Scientist: The target is glutaredoxin, a small redox protein. Where does the nanobody sit on it?

Colleague: On a patch of loops and helices. All structures here are computed, and every gain, loss or neutral effect is likewise an estimate, not a measurement.

Scientist: The target sequence is: MAHVKVYTTPICPYCMQAKTLLKNKGADFEEIGMHDLSPADRQALMQKTNNYRTVPQIFIGDTFVGGFDQLAALEREGKLDAMLAQ

The starting nanobody is: EVQLLESGGGEVQPGGSLRLSCAASGFTDITWEMSWYRQAPGKQREWVSVISRSGKIWYAESVKGRFTISRDNAKNTLYLQMSSLRAEDTAVYYCVREVVKLIGRRLELVDYWGQGTLVTVKP

In silico complex, binder last:
Amino acid sequence: MAHVKVYTTPICPYCMQAKTLLKNKGADFEEIGMHDLSPADRQALMQKTNNYRTVPQIFIGDTFVGGFDQLAALEREGKLDAMLAQ
Amino acid sequence: EVQLLESGGGEVQPGGSLRLSCAASGFTDITWEMSWYRQAPGKQREWVSVISRSGKIWYAESVKGRFTISRDNAKNTLYLQMSSLRAEDTAVYYCVREVVKLIGRRLELVDYWGQGTLVTVKP
Repeated sequence: MAHVKVYTTPICPYCMQAKTLLKNKGADFEEIGMHDLSPADRQALMQKTNNYRTVPQIFIGDTFVGGFDQLAALEREGKLDAMLAQ
Repeated sequence: EVQLLESGGGEVQPGGSLRLSCAASGFTDITWEMSWYRQAPGKQREWVSVISRSGKIWYAESVKGRFTISRDNAKNTLYLQMSSLRAEDTAVYYCVREVVKLIGRRLELVDYWGQGTLVTVKP
């Protein structure tokens, strides 16, 4: 199973929806508060996401999926289970 | 009308000390992070110190043990206490505040920068 990371902020409705979708798929995930990232970790995240500025920011394994809309689209397209199984 | 106003810069001899202040006003969004950056002549802007919303503090290796970041929430002011100053610390120092803004239905991280205050360390 791929390791899933969800980068979040406090009081984030789309973060909650992303977590609910992942839980409903039976995926285990690591929630990472963006407010506690070191400057080095923050810079690394910005490089990996090409400066994605909204939350949540979701990784499945090493693949940056995007935010909730992108995660939900993968589920609607029937692709999410395969990505989680990697 | 968000404002960040740095003060406390100036000329100082090597080994000296300065305290930078950054007064913030007009902020209504949740503050995510407060930090100091600097830019020396001819160099890229670099982070100096960061304090997160949760109170975690980081320092760049080049200033660790010499600089101390702090904040006074009642005065909405960020500080940088600089000690044991060296010539390589000469730079314009910027106060930066990152906030979380709701734009449409999405949360975005937005940076605000002060105008900067010059620190010059001279022999």

Numbering is sequential along each chain, and residues are the binder's unless we say target. Is p.Trp58Asn/p.Val110Trp deleterious to binding?

Colleague: Yes, it is predicted to be severely so. Trp58 in CDR2 lies against target residues Asp36 to Pro39, while Val110 has no steady contact. The variant has no reliable pose. Losing the broad aromatic surface may matter, but either replacement could be responsible.

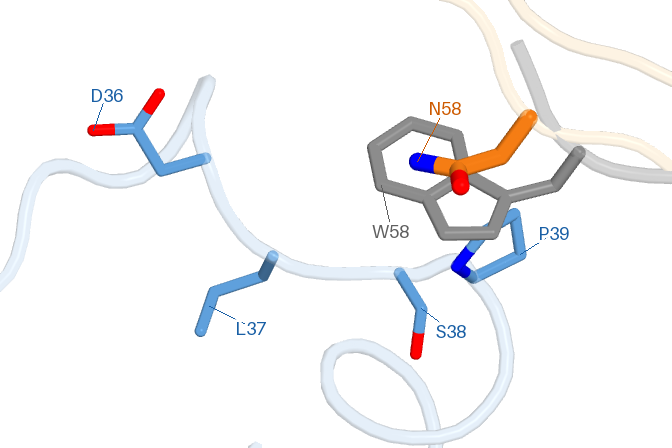
The p.Trp58Asn replacement beside target Asp36, Leu37, Ser38 and Pro39, with the old side chain gray, the new one orange and target residues blue. These views use one predicted model apiece and draw its polar contacts as dashes; some don't hold up in repeat predictions, and the text doesn't count them.

Scientist: How does p.Arg105Leu look for binding?

Colleague: Promising: predicted binding improves, making this the best design so far. Arg105 in CDR3 touches and hydrogen-bonds to target Tyr14. Leucine rests on both target Pro13 and Tyr14 and forms a backbone-to-backbone hydrogen bond with the latter. Those rings plausibly suit a nonpolar neighbor.

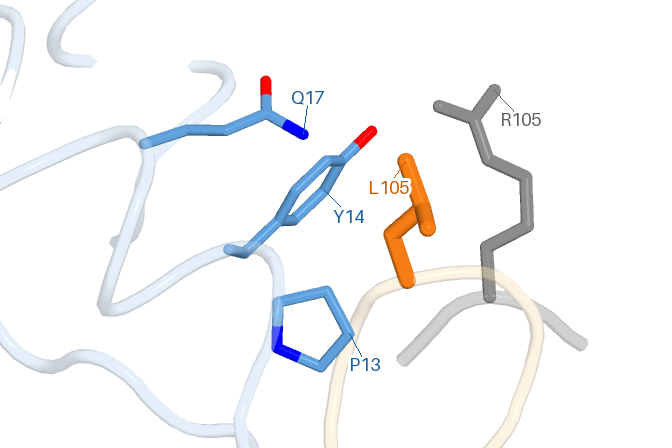
The p.Arg105Leu replacement beside target Pro13, Tyr14 and Gln17.

Scientist: Describe the change in predicted affinity from p.Glu98Phe/p.Leu105Trp.

Colleague: It falls. Phe98 touches target Arg42 but cannot keep glutamate's salt bridge, although Glu33 forms one instead. Trp105 still meets target Tyr14 but loses the backbone bond and the contact with target Pro13. Either replacement could be costly.

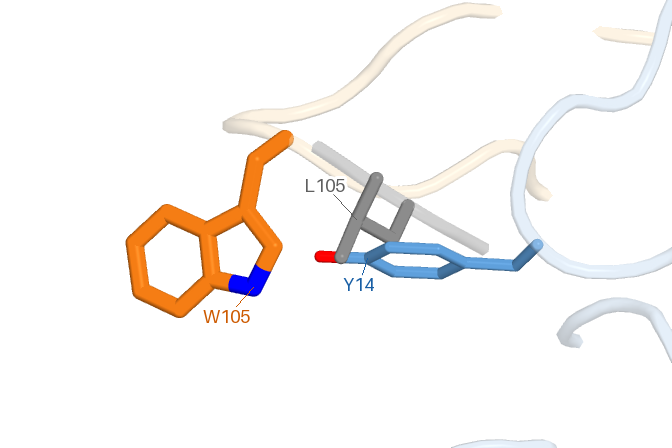
The p.Leu105Trp replacement beside target Tyr14, with the old binder overlaid on the new pose.

Scientist: Can I order p.Leu105Arg/p.Glu108Ile without worrying about losing binding?

Colleague: Binding is expected to hold steady, so the best design so far stands. Arg105 keeps only the packing against target Tyr14, and Ile108 touches target Thr54 as glutamate does. Since arginine alone fares worse than leucine, isoleucine may be compensating.

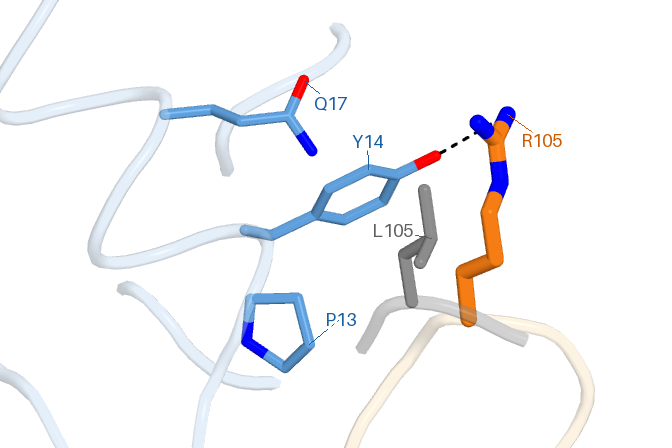
The p.Leu105Arg replacement beside target Pro13, Tyr14 and Gln17.

Scientist: Up, down, or flat: how does p.Leu102Val affect binding?

Colleague: Flat, by prediction. Leu102 only grazes target Pro13, and the shorter valine makes no lasting contact, so there seems little to lose. Leucine stays.

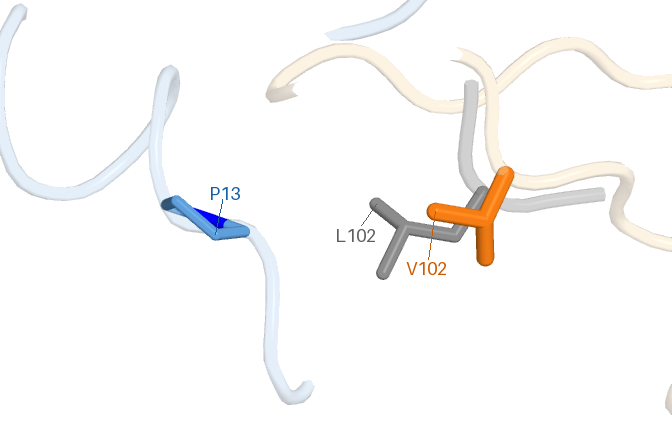
The p.Leu102Val replacement beside target Pro13.

Scientist: Is p.Trp32Leu/p.Glu108Ile worth synthesizing for tighter binding?

Colleague: Likely yes: the predicted gain is large, and both replacements carry forward. Trp32 in CDR1 covers target Thr9, Pro10 and His35, whereas leucine touches only the threonine. Ile108 shifts that position's contact from target Thr54 to target Arg53.

Elsewhere, Ile30 reaches target Ile11, Val100 meets target Thr9, and Ser52 hydrogen-bonds to the target His35 backbone, though Leu105 loses its hold on target Pro13 and Tyr14. Less bulk at 32 may let the loops settle closer, but neither replacement earns sole credit.

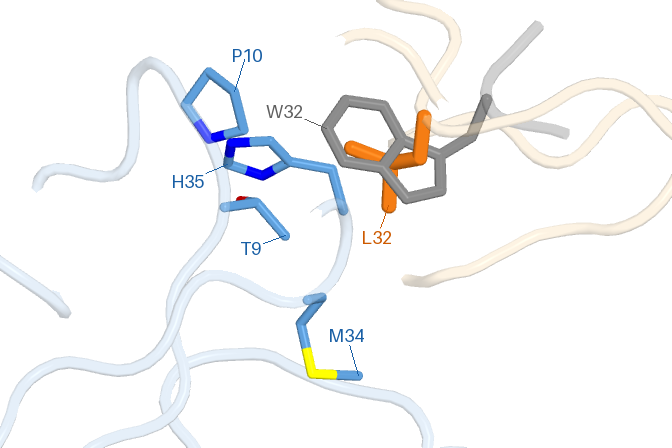
The p.Trp32Leu replacement beside target Thr9, Pro10, Met34 and His35.

Scientist: Is p.Leu32Tyr/p.Leu109His deleterious?

Colleague: Yes, predicted binding drops sharply. Leu32 touches target Thr9, and Leu109 rests against target Arg53, hydrogen-bonding to it through the backbone. The variant yields no trustworthy pose, so a poor fit of the larger, more polar rings is only a guess.

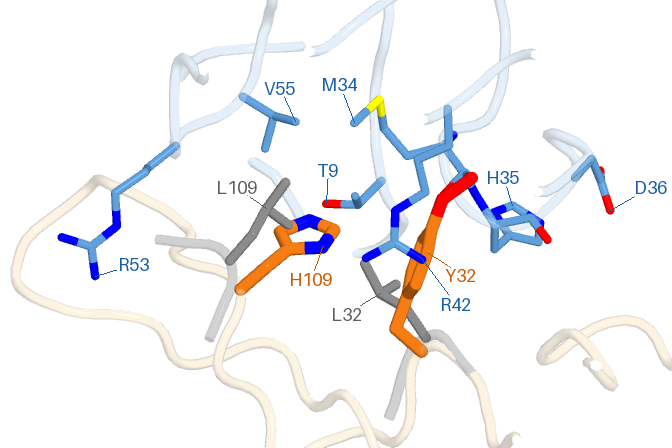
The p.Leu32Tyr/p.Leu109His replacements with target residues including Thr9, Met34, His35 and Arg53.

Scientist: How does p.Leu105Met/p.Leu109Gln look?

Colleague: Very poor; modelled binding deteriorates greatly. Position 105 just brushes target Tyr14 either way. Gln109 still hydrogen-bonds to target Arg53 but packs against target Met34 instead. Val100 loses target Thr9, while Glu33 gains a salt bridge to target Arg42. A polar amide may be unwelcome at 109, though its effect is not isolated.

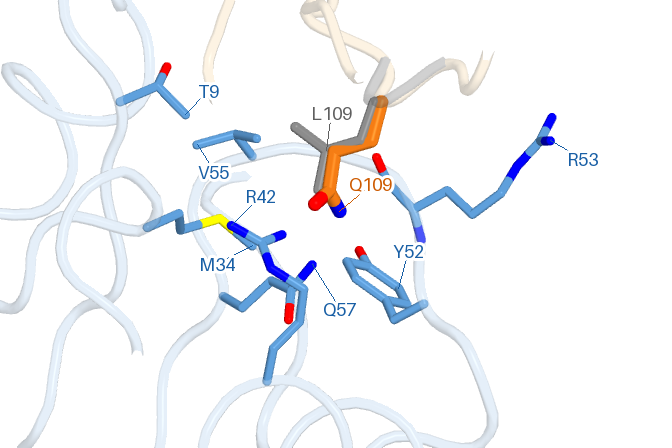
The p.Leu109Gln replacement with target residues including Met34, Arg53 and Val55.

Scientist: What happens to predicted affinity with p.Leu32Gln/p.Lys56Tyr?

Colleague: It falls. Gln32 only skims target Thr9 and His35, and Tyr56 touches target Asp36 without lysine's salt bridge. Ile30, Val100 and Leu109 lose packing, although Leu105 regains target Tyr14. Both the lost charge pair and the looser fit could contribute.

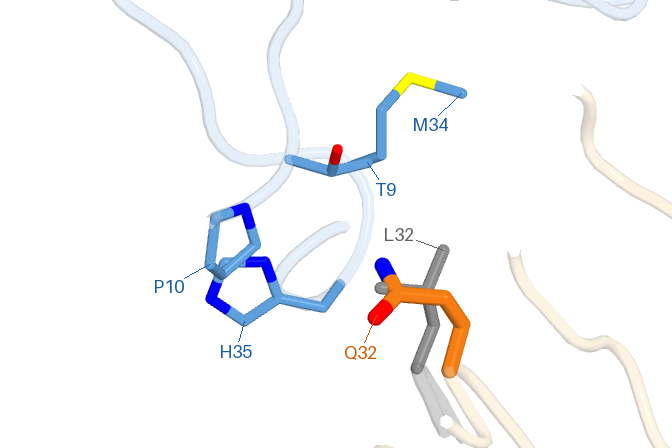
The p.Leu32Gln replacement beside target Thr9, Pro10, Met34 and His35.

Scientist: Can I order p.Val100Ala/p.Leu107Val without losing binding?

Colleague: Yes, binding is expected to improve, and this becomes the best design so far. Ala100 still touches target Thr9. Val107 keeps leucine's packing against target Cys12 and Val55, and its backbone bond to the latter. Ile30 now reaches target Pro10, while binder Leu32 and Arg53 meet target His35. Trimming these side chains may let neighboring loops approach.

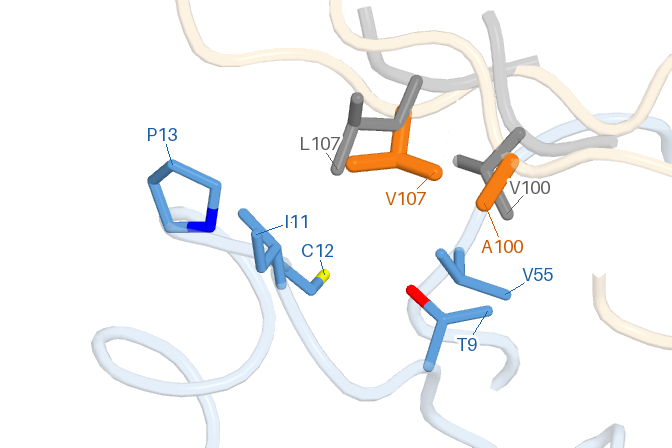
The p.Val100Ala/p.Leu107Val replacements with target residues including Thr9, Cys12 and Val55.

Scientist: Up, down, or flat for p.Ser54Thr/p.Gly55Ser?

Colleague: Predicted binding is flat, so neither is kept. Position 54 trades a hydrogen bond to target Asp36 for packing against target His35, position 55 stays out of steady contact, and Glu33 pairs with target Arg42. These exchanges may cancel out.

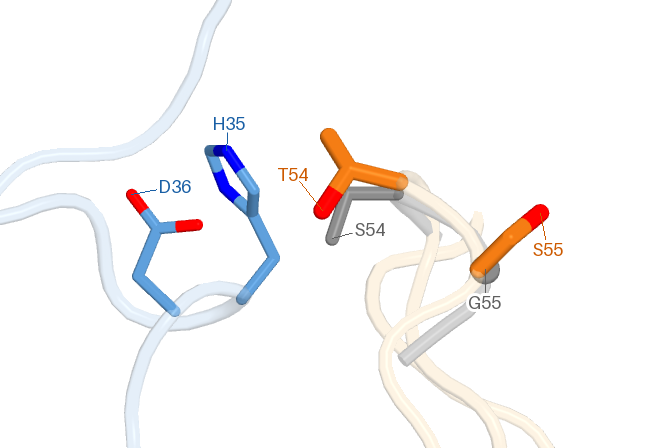
The p.Ser54Thr/p.Gly55Ser replacements beside target His35 and Asp36.

Scientist: Is p.Val50Trp/p.Val107Gln worth synthesizing?

Colleague: No, it is predicted to bind far worse. Trp50 keeps target Pro39 and adds target Arg42. Gln107 retains valine's contacts and hydrogen-bonds to the target backbone at Pro10 and Ile11. Other contacts appear too, though Ser52 loses its bond to target His35. The contacts do not readily explain the drop; crowding or the cost of burying an amide might.

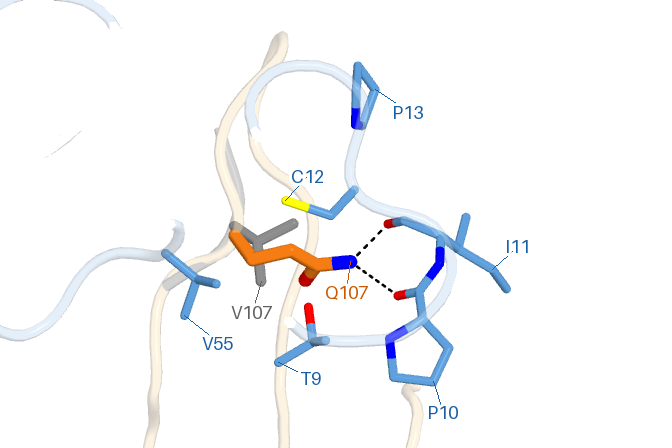
The p.Val107Gln replacement with target residues including Pro10, Ile11, Cys12 and Val55.

Scientist: Is p.Glu98Gln/p.Val107Phe deleterious?

Colleague: Yes, strongly, in the predictions. Gln98 reduces the salt bridge with target Arg42 to a hydrogen bond, though Glu33 supplies another bridge. Phe107 spreads over target Ile11, Cys12 and Pro13, keeping the backbone bond to target Val55 but not the packing. Ser52, Lys56 and Leu102 lose interactions, so the ring may be displacing the loops, although the lost charge could also matter.

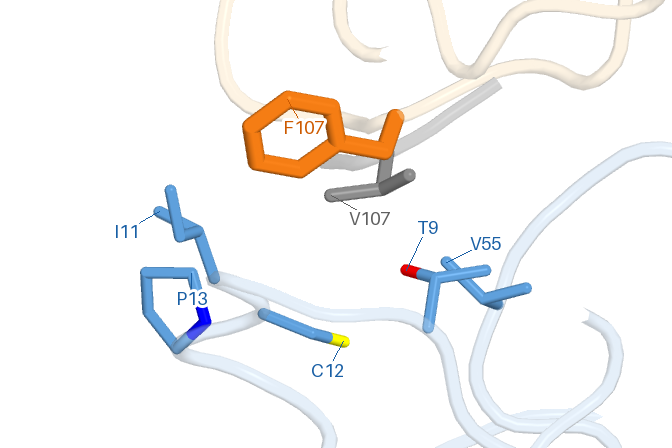
The p.Val107Phe replacement with target residues including Ile11, Cys12, Pro13 and Val55.

Scientist: How does p.Ile30Val/p.Arg53Tyr in the binder look?

Colleague: Unremarkable, with predicted binding unchanged, and neither carries forward. Val30 keeps target Ile11 but loses target Pro10, which Tyr53 picks up while retaining target His35. Leu32 slips off that histidine. The packing seems merely redistributed.

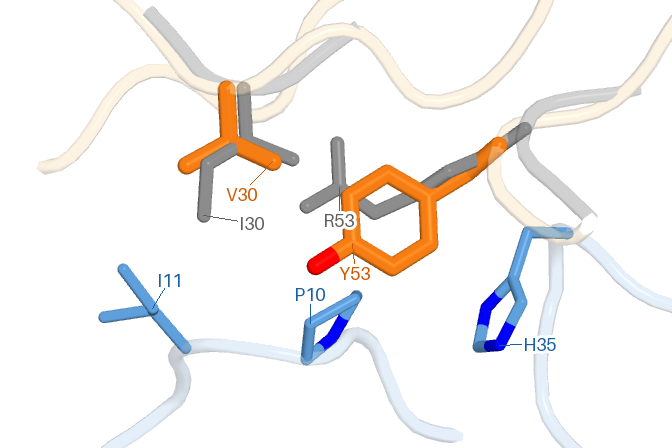
The p.Ile30Val/p.Arg53Tyr replacements beside target Pro10, Ile11 and His35.

Scientist: Describe the change in predicted affinity from p.Leu32Gly.

Colleague: It falls. Glycine gives up leucine's contacts with target Thr9 and His35. Binder Ser52 and Arg53 also lose that histidine, and Ile30 loses target Pro10. Some nonpolar bulk at 32 apparently supports the whole patch.

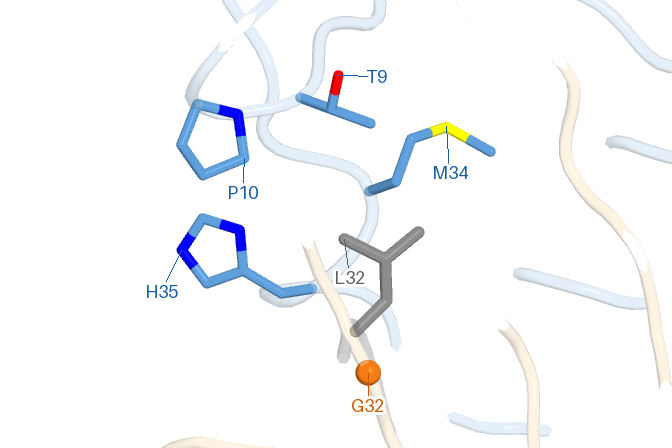
The p.Leu32Gly replacement beside target Thr9, Pro10, Met34 and His35.

Scientist: Can I order p.Arg106Glu without losing binding?

Colleague: Yes, binding is expected to hold steady, though arginine stays. Arg106 touches target Tyr14 and Thr54 and forms a salt bridge with target Asp69; glutamate keeps only the threonine contact. The contacts don't explain this tolerance, which suggests the bridge contributes little.

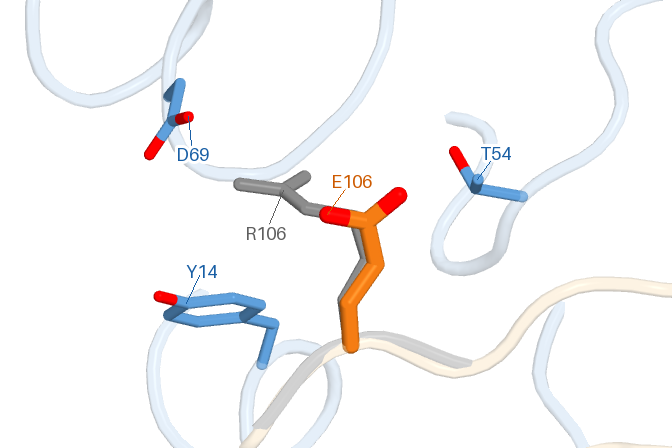
The p.Arg106Glu replacement beside target Tyr14, Thr54 and Asp69.

Scientist: Which design is best overall?

Colleague: The one carrying p.Trp32Leu/p.Val100Ala/p.Arg105Leu/p.Leu107Val/p.Glu108Ile. It is predicted to bind far better than the start, with a confidently modelled interface. Its sequence is: EVQLLESGGGEVQPGGSLRLSCAASGFTDITLEMSWYRQAPGKQREWVSVISRSGKIWYAESVKGRFTISRDNAKNTLYLQMSSLRAEDTAVYYCVREVAKLIGLRVILVDYWGQGTLVTVKP

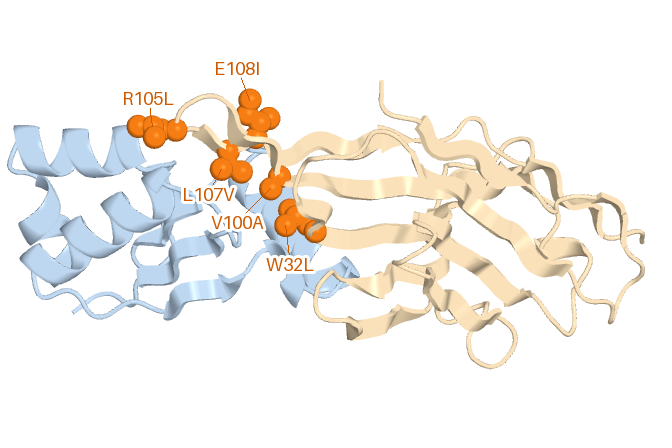
The final complex, with the target pale blue, the binder pale orange and side chains that differ from the start as orange spheres.

Scientist: So what does this target want from a binder?

Colleague: The predictions favor modest nonpolar side chains: Leu32 and Ala100 at target Thr9, Leu105 at target Pro13 and Tyr14, and Val107 and Leu109 where CDR3 pairs with the target backbone at Val55 and Arg53. They also favor keeping Val50 and Trp58 against target Pro39, acidic Glu98 opposite target Arg42, and basic Lys56 opposite target Asp36, though that evidence comes from paired replacements. Positions 102 and 106 look more forgiving.

They disfavor glycine at 32 and, again judging from pairs, bulky or polar side chains at 32, 107 and 109. A snug fit appears to matter more than added contacts.